The target is a DUF7489 domain-containing protein from Actinomycetes.

Target sequence: MVKSRKVQEEDAWDGVVADKTRRSTDGSGLYHYVEVRLSGGGTGRFRVDKALWETLSVGDRLVKEAGAAAPARA

Starting minibinder sequence: SRQNEELDALLAFLASILSKIDGNFVVEQSVRKASIEISNRKSGKRYVIPYDTDDAAERLGAVVAGLVKQDLELGEKFIAVLKQQ

In silico complex, binder last:
Amino acid sequence: MVKSRKVQEEDAWDGVVADKTRRSTDGSGLYHYVEVRLSGGGTGRFRVDKALWETLSVGDRLVKEAGAAAPARA
Amino acid sequence: SRQNEELDALLAFLASILSKIDGNFVVEQSVRKASIEISNRKSGKRYVIPYDTDDAAERLGAVVAGLVKQDLELGEKFIAVLKQQ
Repeated sequence: MVKSRKVQEEDAWDGVVADKTRRSTDGSGLYHYVEVRLSGGGTGRFRVDKALWETLSVGDRLVKEAGAAAPARA
Repeated sequence: SRQNEELDALLAFLASILSKIDGNFVVEQSVRKASIEISNRKSGKRYVIPYDTDDAAERLGAVVAGLVKQDLELGEKFIAVLKQQ
């Protein structure tokens, strides 16, 4: 099972969006995730804001810089 | 977008119905797979319902039909809860 987590401010990574998913467990809300094939190897699954999620497409480059609150499309 | 809002609403609604049956369901939609996936964290059972329509009512109908086809008991419970809404 791929582990998902909230992106931490100190994290730094980059990669290519392999998938976008939305998920609900009890109907109280929806969470939005991106699956990223990381440049350093492996795959990460990260929760992102809906606004960012809607701007992304499979195949986009996505960069998280240390100190940034969220990743950004490159 | 309006399609994203409608799909968000559908997934939340499906999850709310399923949670009244069993608290272990997860409803997920993958952009790459173009499908709704319903899974149960406890039993490990998994139901994949492809969607190929933009109409929200047809999407709900497809989910009901897909559940009944794949697991009649769950499908009947889903319909029973749906009728109480």

All structures and outcomes described here are computed predictions, and none has been tested by experiment.

## Candidate 1: Asn4 to Asp

The starting sequence is the first working design, against which an edit is judged. Its Asn4, in the first helix, hydrogen bonds to target Arg22 and is changed to Asp. The edit is predicted to strengthen binding and is carried forward. Asp4 forms a salt bridge with Arg22, which probably outweighs its closeness to the like charge of target Glu54. Binder Asp8 also gains a hydrogen bond to target His32, while binder Leu11 loses contact with target Leu30.

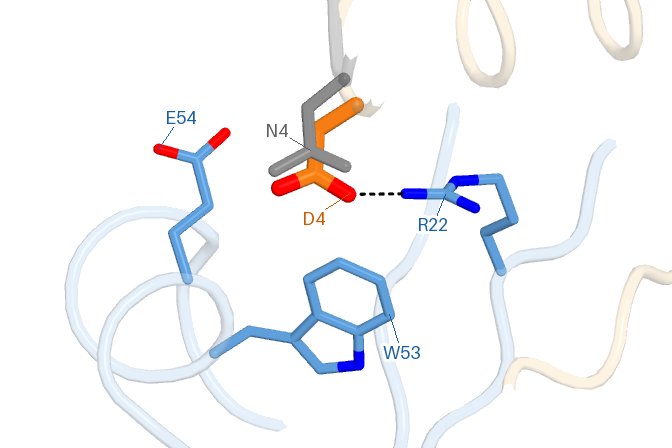
Binder Asn4 (gray) to Asp (orange), with target Arg22, Trp53 and Glu54 in blue. Dashes in these pictures mark polar contacts in a single prediction; the description keeps to bonds found in a majority of the models.

## Candidate 2: Lys83 to Ala

Lys83, in the binder's third helix, has no lasting contact with the target and is shortened to Ala. The candidate ranks about the same, so the working design stands. Ala83 is likewise out of contact, which probably explains the indifference.

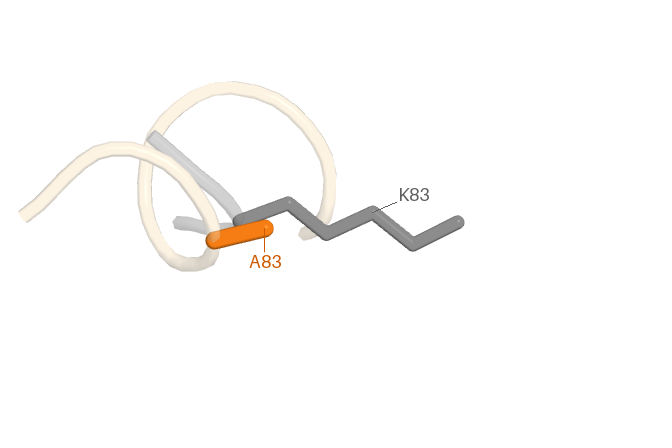
Binder Lys83 to Ala, with no target residue near enough to show.

## Candidate 3: Leu11 to Ile

Binder Leu11, which lies against target Arg22 from the first helix, becomes its isomer Ile. This candidate comes out ahead in the prediction and becomes the working design. Ile11 touches target Arg22, Arg23 and Leu30, and binder Asp8 now also rests against Arg22. Branching closer to the backbone seems to fit this patch better, extending the packing without adding bulk.

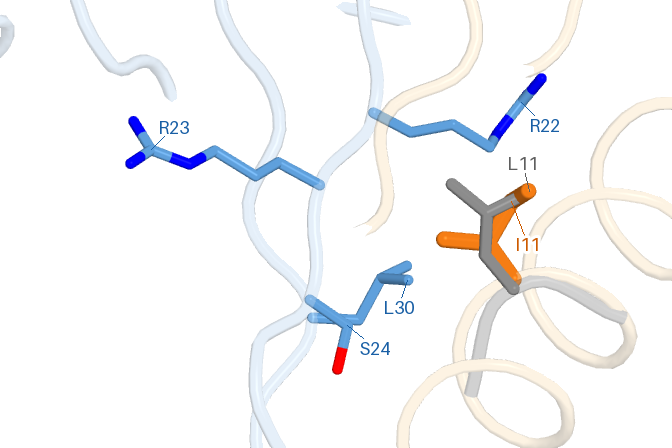
Binder Leu11 to Ile, with target Arg22, Arg23, Ser24 and Leu30.

## Candidate 4: Ala15 to Tyr

Further along the same helix, binder Ala15 sits against target Ser24, Thr25 and Asp26. With Tyr in its place, the modelled interaction gets weaker, and Ala is kept. Tyr15 reaches target Gly27 as well and hydrogen bonds to the backbone of Asp26 and Gly27. However, binder Ile11, Ala12 and Ser19 lose their respective contacts with target Arg23, Gly27 and Asp26. The large ring may gain its own contacts at the expense of the helix's close fit.

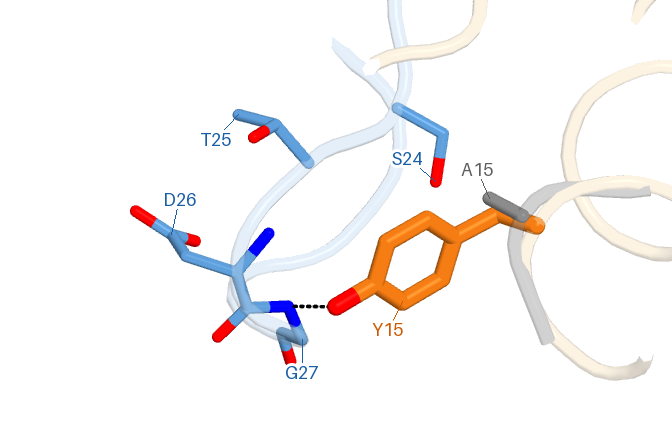
Binder Ala15 to Tyr, with target Ser24, Thr25, Asp26 and Gly27.

## Candidate 5: Val27 to Ala

Val27, in the binder's first strand, pairs with target Ser24 through a hydrogen bond between backbones. Trimming it to Ala leaves predicted binding essentially unchanged, and the edit is not adopted. The backbone bond persists, suggesting that the valine's methyl groups contribute little.

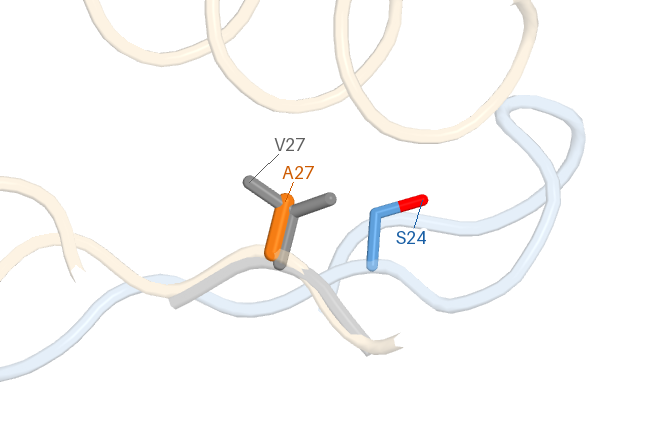
Binder Val27 to Ala, beside target Ser24.

## Candidate 6: Val27 to Tyr

The same binder valine, with its backbone bond to target Ser24, is now enlarged to Tyr. The candidate ranks far worse and is set aside. Tyr27 keeps the bond and adds packing against Ser24, but binder Asp4, Asp8 and Ile11 lose contacts with target Glu54, His32 and Arg23, respectively. A plausible reading is that bulk on the strand disturbs the seating of the first helix.

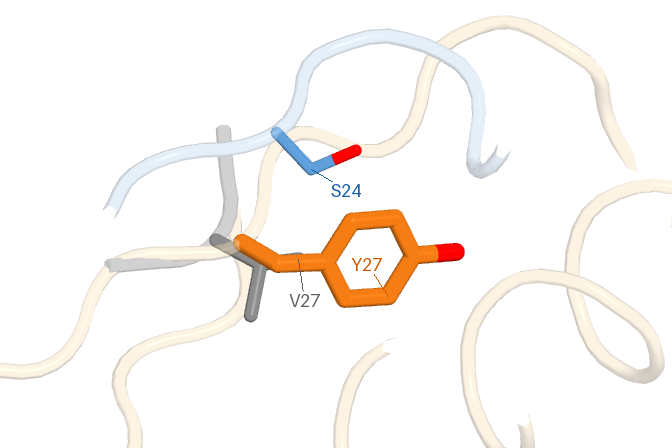
Binder Val27 to Tyr, beside target Ser24.

## Candidate 7: Phe25 to Thr

Binder Phe25, also in the first strand, only grazes target Thr25 and is replaced by Thr. The two designs come out level in the prediction, and Phe stays. The new threonine brushes target Ser24 and Thr25. Binder Glu5 gains a salt bridge to target Lys50 while nearing the like charge of target Glu54, and binder Val26 loses contact with target Thr25. These changes may be minor or may cancel.

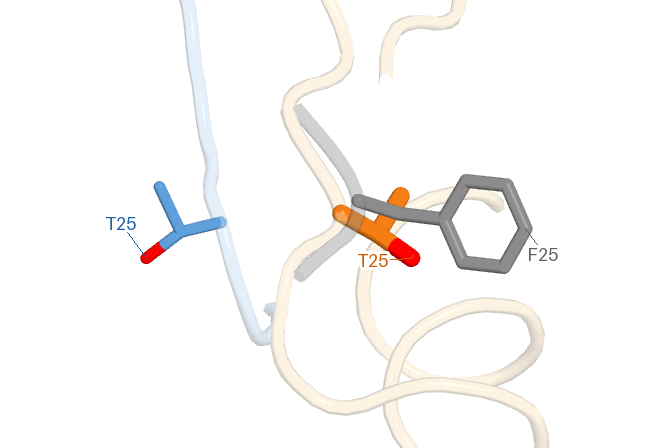
Binder Phe25 to Thr, with target Thr25.

## Candidate 8: Gln29 to Trp

Gln29, on the binder's first strand, holds target Arg22 through backbone pairing, a further hydrogen bond and packing. Changing it to Trp is predicted to weaken binding, so Gln remains. Trp29 preserves the pairing and packing but not the further hydrogen bond, whose loss is a likely cause. Binder Ile11 also loses its contact with target Arg23, and binder Glu28 its hydrogen bond to target Thr21.

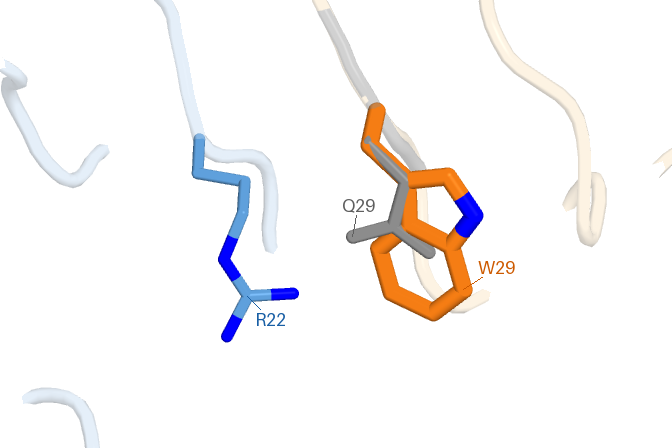
Binder Gln29 to Trp, with target Arg22.

## Candidate 9: Leu7 to Asn

Leu7, in the binder's first helix, rests against target Arg22 and is exchanged for the polar Asn. The modelled interaction gets stronger, and Asn7 joins Asp4 and Ile11 in the working design. It lies against Arg22 just as Leu did, so the contacts do not explain the gain.

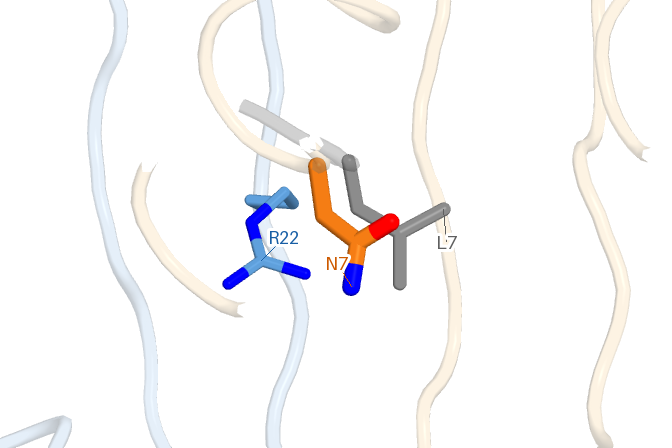
Binder Leu7 to Asn, with target Arg22.

## Candidate 10: Glu28 to Phe

Binder Glu28, in the first strand, lies against target Thr21 and Arg23, hydrogen bonds to Thr21 and forms a salt bridge with target Arg45. The Phe variant comes out behind in the prediction and is dropped. Its ring touches target Met1 and Arg23, giving up the salt bridge and all contact with Thr21, while binder Asp8 and Ile11 lose some packing. Any of these losses could contribute, and this candidate alone cannot separate them.

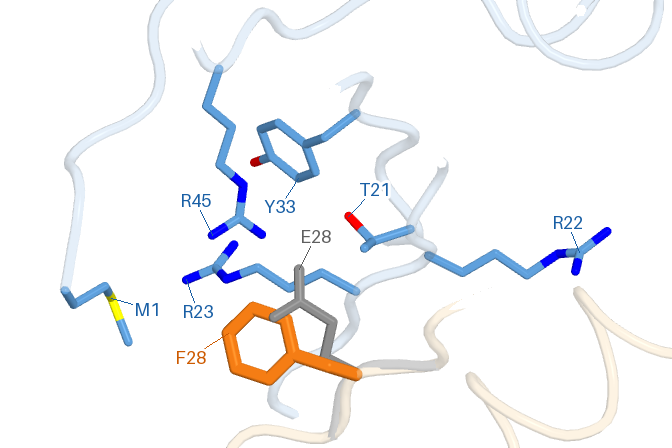
Binder Glu28 to Phe, with target Met1, Thr21, Arg22, Arg23, Tyr33 and Arg45.

## Candidate 11: Gln29 to Arg

Binder Gln29, which both hydrogen bonds to and packs against target Arg22, is changed to Arg. Predicted binding weakens sharply, and the working design is retained. Only the backbone pairing survives, and the new side chain places a positive charge next to that of Arg22. Repulsion probably compounds the loss of the hydrogen bond. Binder Ser1 and Asp4 also lose their contacts with target Glu54.

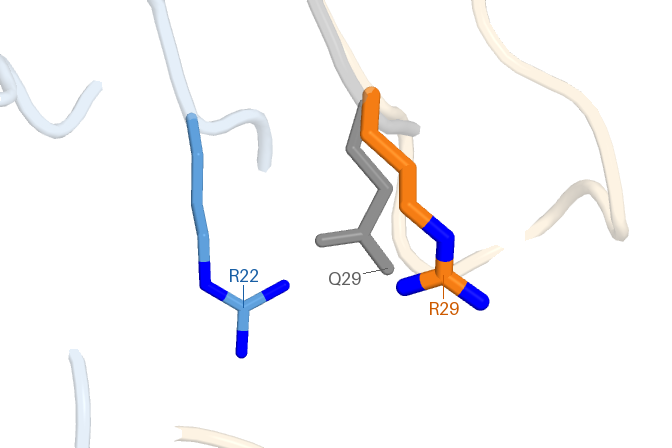
Binder Gln29 to Arg, with target Arg22.

## Candidate 12: Leu72 to Pro

Leu72, in the binder's third helix, makes no persistent target contact and becomes Pro. The ranking hardly moves, and Leu is kept. Pro72 does not engage the target either, which may account for the result. Proline tends to disrupt helices, however, so an unchanged ranking is no assurance of an equally stable fold.

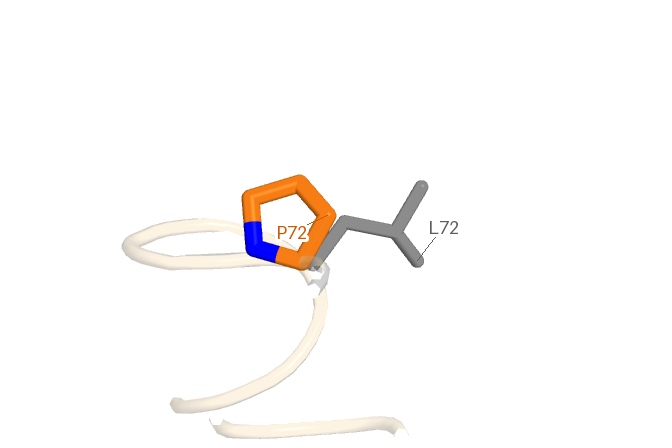
Binder Leu72 to Pro, with no target residue close enough to draw.

## Candidate 13: Asn7 to Trp

Binder Asn7, in contact with target Arg22, is replaced by the much larger Trp. The modelled interaction is about as strong as before, and Asn stays. Trp7 also lies against Arg22, to which binder Asp4 gains a backbone hydrogen bond while binder Asp8 loses its packing there. The position appears to have room for a large side chain.

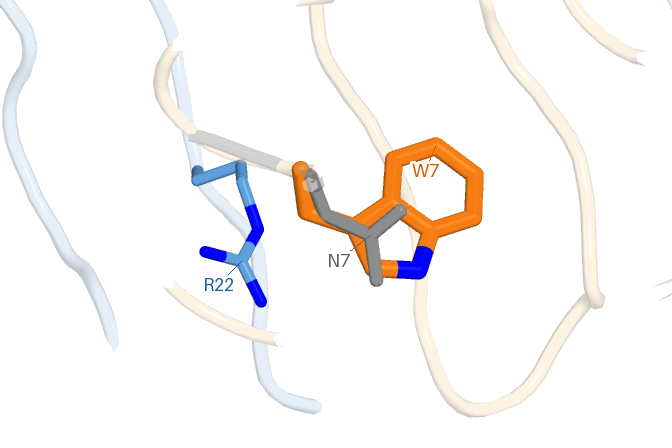
Binder Asn7 to Trp, with target Arg22.

## Candidate 14: Glu28 to Ile

Binder Glu28, the partner of target Thr21, Arg23 and Arg45, is this time changed to Ile. The candidate ranks level with the working design and is not taken forward. Ile28 lacks the hydrogen bond and salt bridge but still packs against Thr21 and Arg23. The polar contacts thus seem replaceable, and the setback with Phe more likely reflects its shape or the lost packing against Thr21.

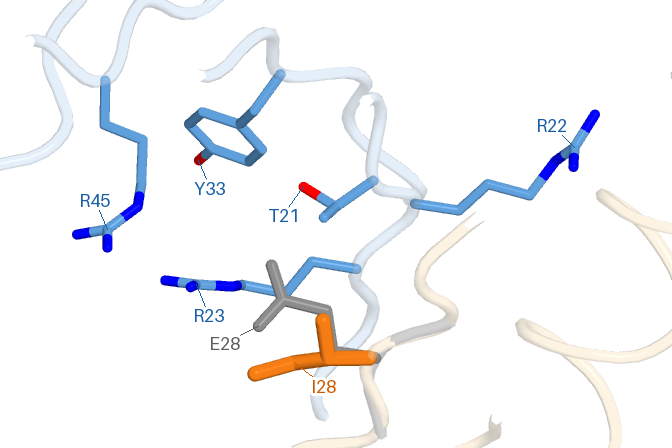
Binder Glu28 to Ile, with target Thr21, Arg22, Arg23, Tyr33 and Arg45.

## Candidate 15: Gln29 to Met

Binder Gln29, hydrogen bonded to target Arg22, gives way to Met, which is similar in length but has no amide. The candidate ranks worse, and Gln is again retained. Met29 keeps the backbone pairing and the packing, and no contact changes elsewhere. The missing hydrogen bond, a loss shared with Trp and Arg, is therefore the most likely cause.

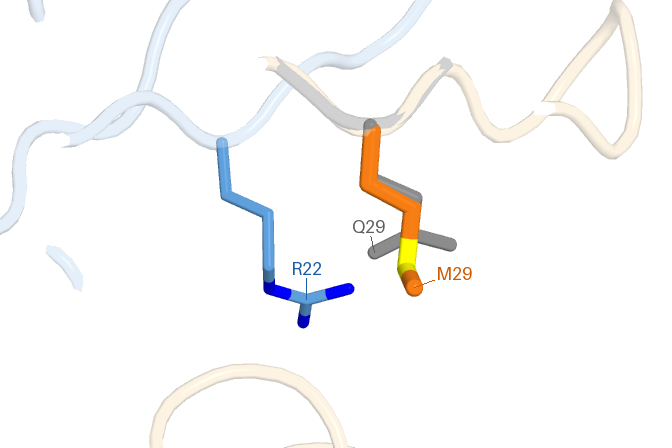
Binder Gln29 to Met, with target Arg22.

## Candidate 16: Asp8 to Ile

Asp8, in the binder's first helix, forms salt bridges with target Arg22 and Lys50, hydrogen bonds to target His32 and packs against target Arg22 and Leu30. With Ile here, the candidate comes out far behind in the prediction and is discarded. The binder shifts on the target, Ile8 merely skims Arg22, and binder Asp4 loses its own salt bridge to that residue. The carboxylate appears to anchor the helix through polar contacts that a hydrocarbon cannot supply.

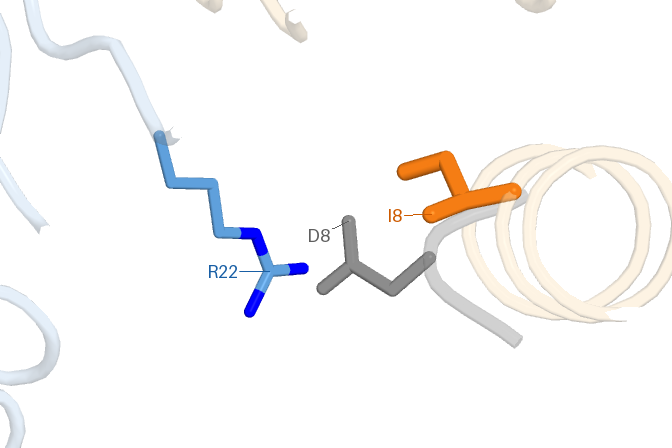
Binder Asp8 to Ile, with target Arg22 and the earlier binder superimposed on the new pose.

## Candidate 17: Asn7 to Met

Binder Asn7, which rests on target Arg22, is changed to the flexible, nonpolar Met. No clear change in binding is predicted, and Asn remains. Met7 keeps the contact, binder Glu28 gains a salt bridge to target Arg23, and binder Asp8 loses its packing against Arg22. Since Met and Trp both match Asn, polarity alone is unlikely to explain the advantage of Asn over Leu.

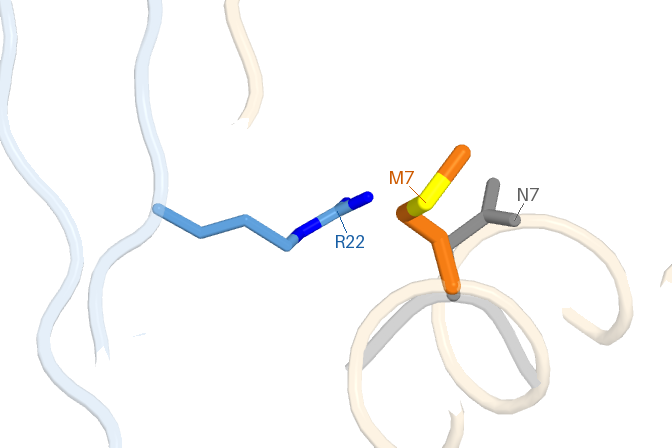
Binder Asn7 to Met, with target Arg22.

## Candidate 18: Glu5 to Lys

Glu5, in the binder's first helix, has only a glancing contact with target Lys50 in the working design. Reversing its charge with Lys leaves the ranking much as it was, and the edit is not kept. Lys5 is equally peripheral, probably too loosely associated with Lys50 for its charge to matter.

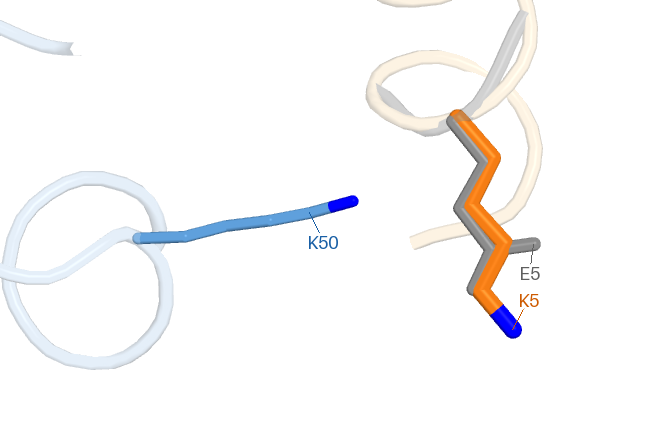
Binder Glu5 to Lys, with target Lys50.

## Candidate 19: Gln84 to Arg

Gln84, in the binder's third helix, has no stable contact with the target and is changed to Arg. The modelled interaction is essentially unaltered, so Gln stays. Arg84 finds no partner either, consistent with the other edits in this helix.

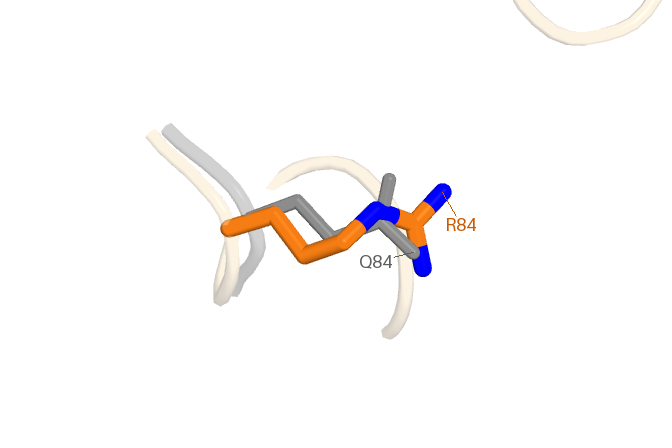
Binder Gln84 to Arg, with no target residue near enough to appear.

## The final design and what the target favors

The best design is candidate 9, which combines Asn4 to Asp, Leu7 to Asn and Leu11 to Ile. It ranks far better than the start, and its interface is predicted with confidence.

Final sequence: SRQDEENDALIAFLASILSKIDGNFVVEQSVRKASIEISNRKSGKRYVIPYDTDDAAERLGAVVAGLVKQDLELGEKFIAVLKQQ

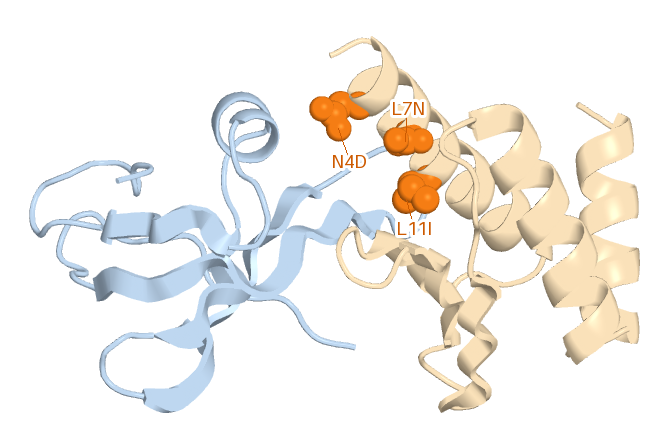
The whole final complex, with the target in pale blue, the binder in pale orange and the side chains that differ from the start as orange spheres.

The predictions favor a binder that surrounds target Arg22 with a helix and a strand. On the helix, they favor Asp at positions 4 and 8, both forming salt bridges with Arg22, and Asp8 also engaging target Lys50 and His32. Ile is preferred to Leu at binder position 11, and the small Ala to Tyr at position 15. At position 7, Asn, Met and Trp do about equally well, and Leu less well.

The binder's strand pairs through the backbones of Val27, Gln29 and Val31 with target Ser24, Arg22 and Lys20. Binder position 27 suits a small residue such as Val or Ala, position 28 accepts Glu or Ile, both of which pack against target Thr21 and Arg23, and position 29 favors Gln, apparently for its hydrogen bond to Arg22. The edits tried at binder positions 5, 25, 72, 83 and 84 make little difference. The predictions argue against aromatic bulk at positions 15, 28 and 29 and against Met at 29, and most strongly against Tyr at 27, a positive charge at 29 and a hydrophobic replacement for Asp8.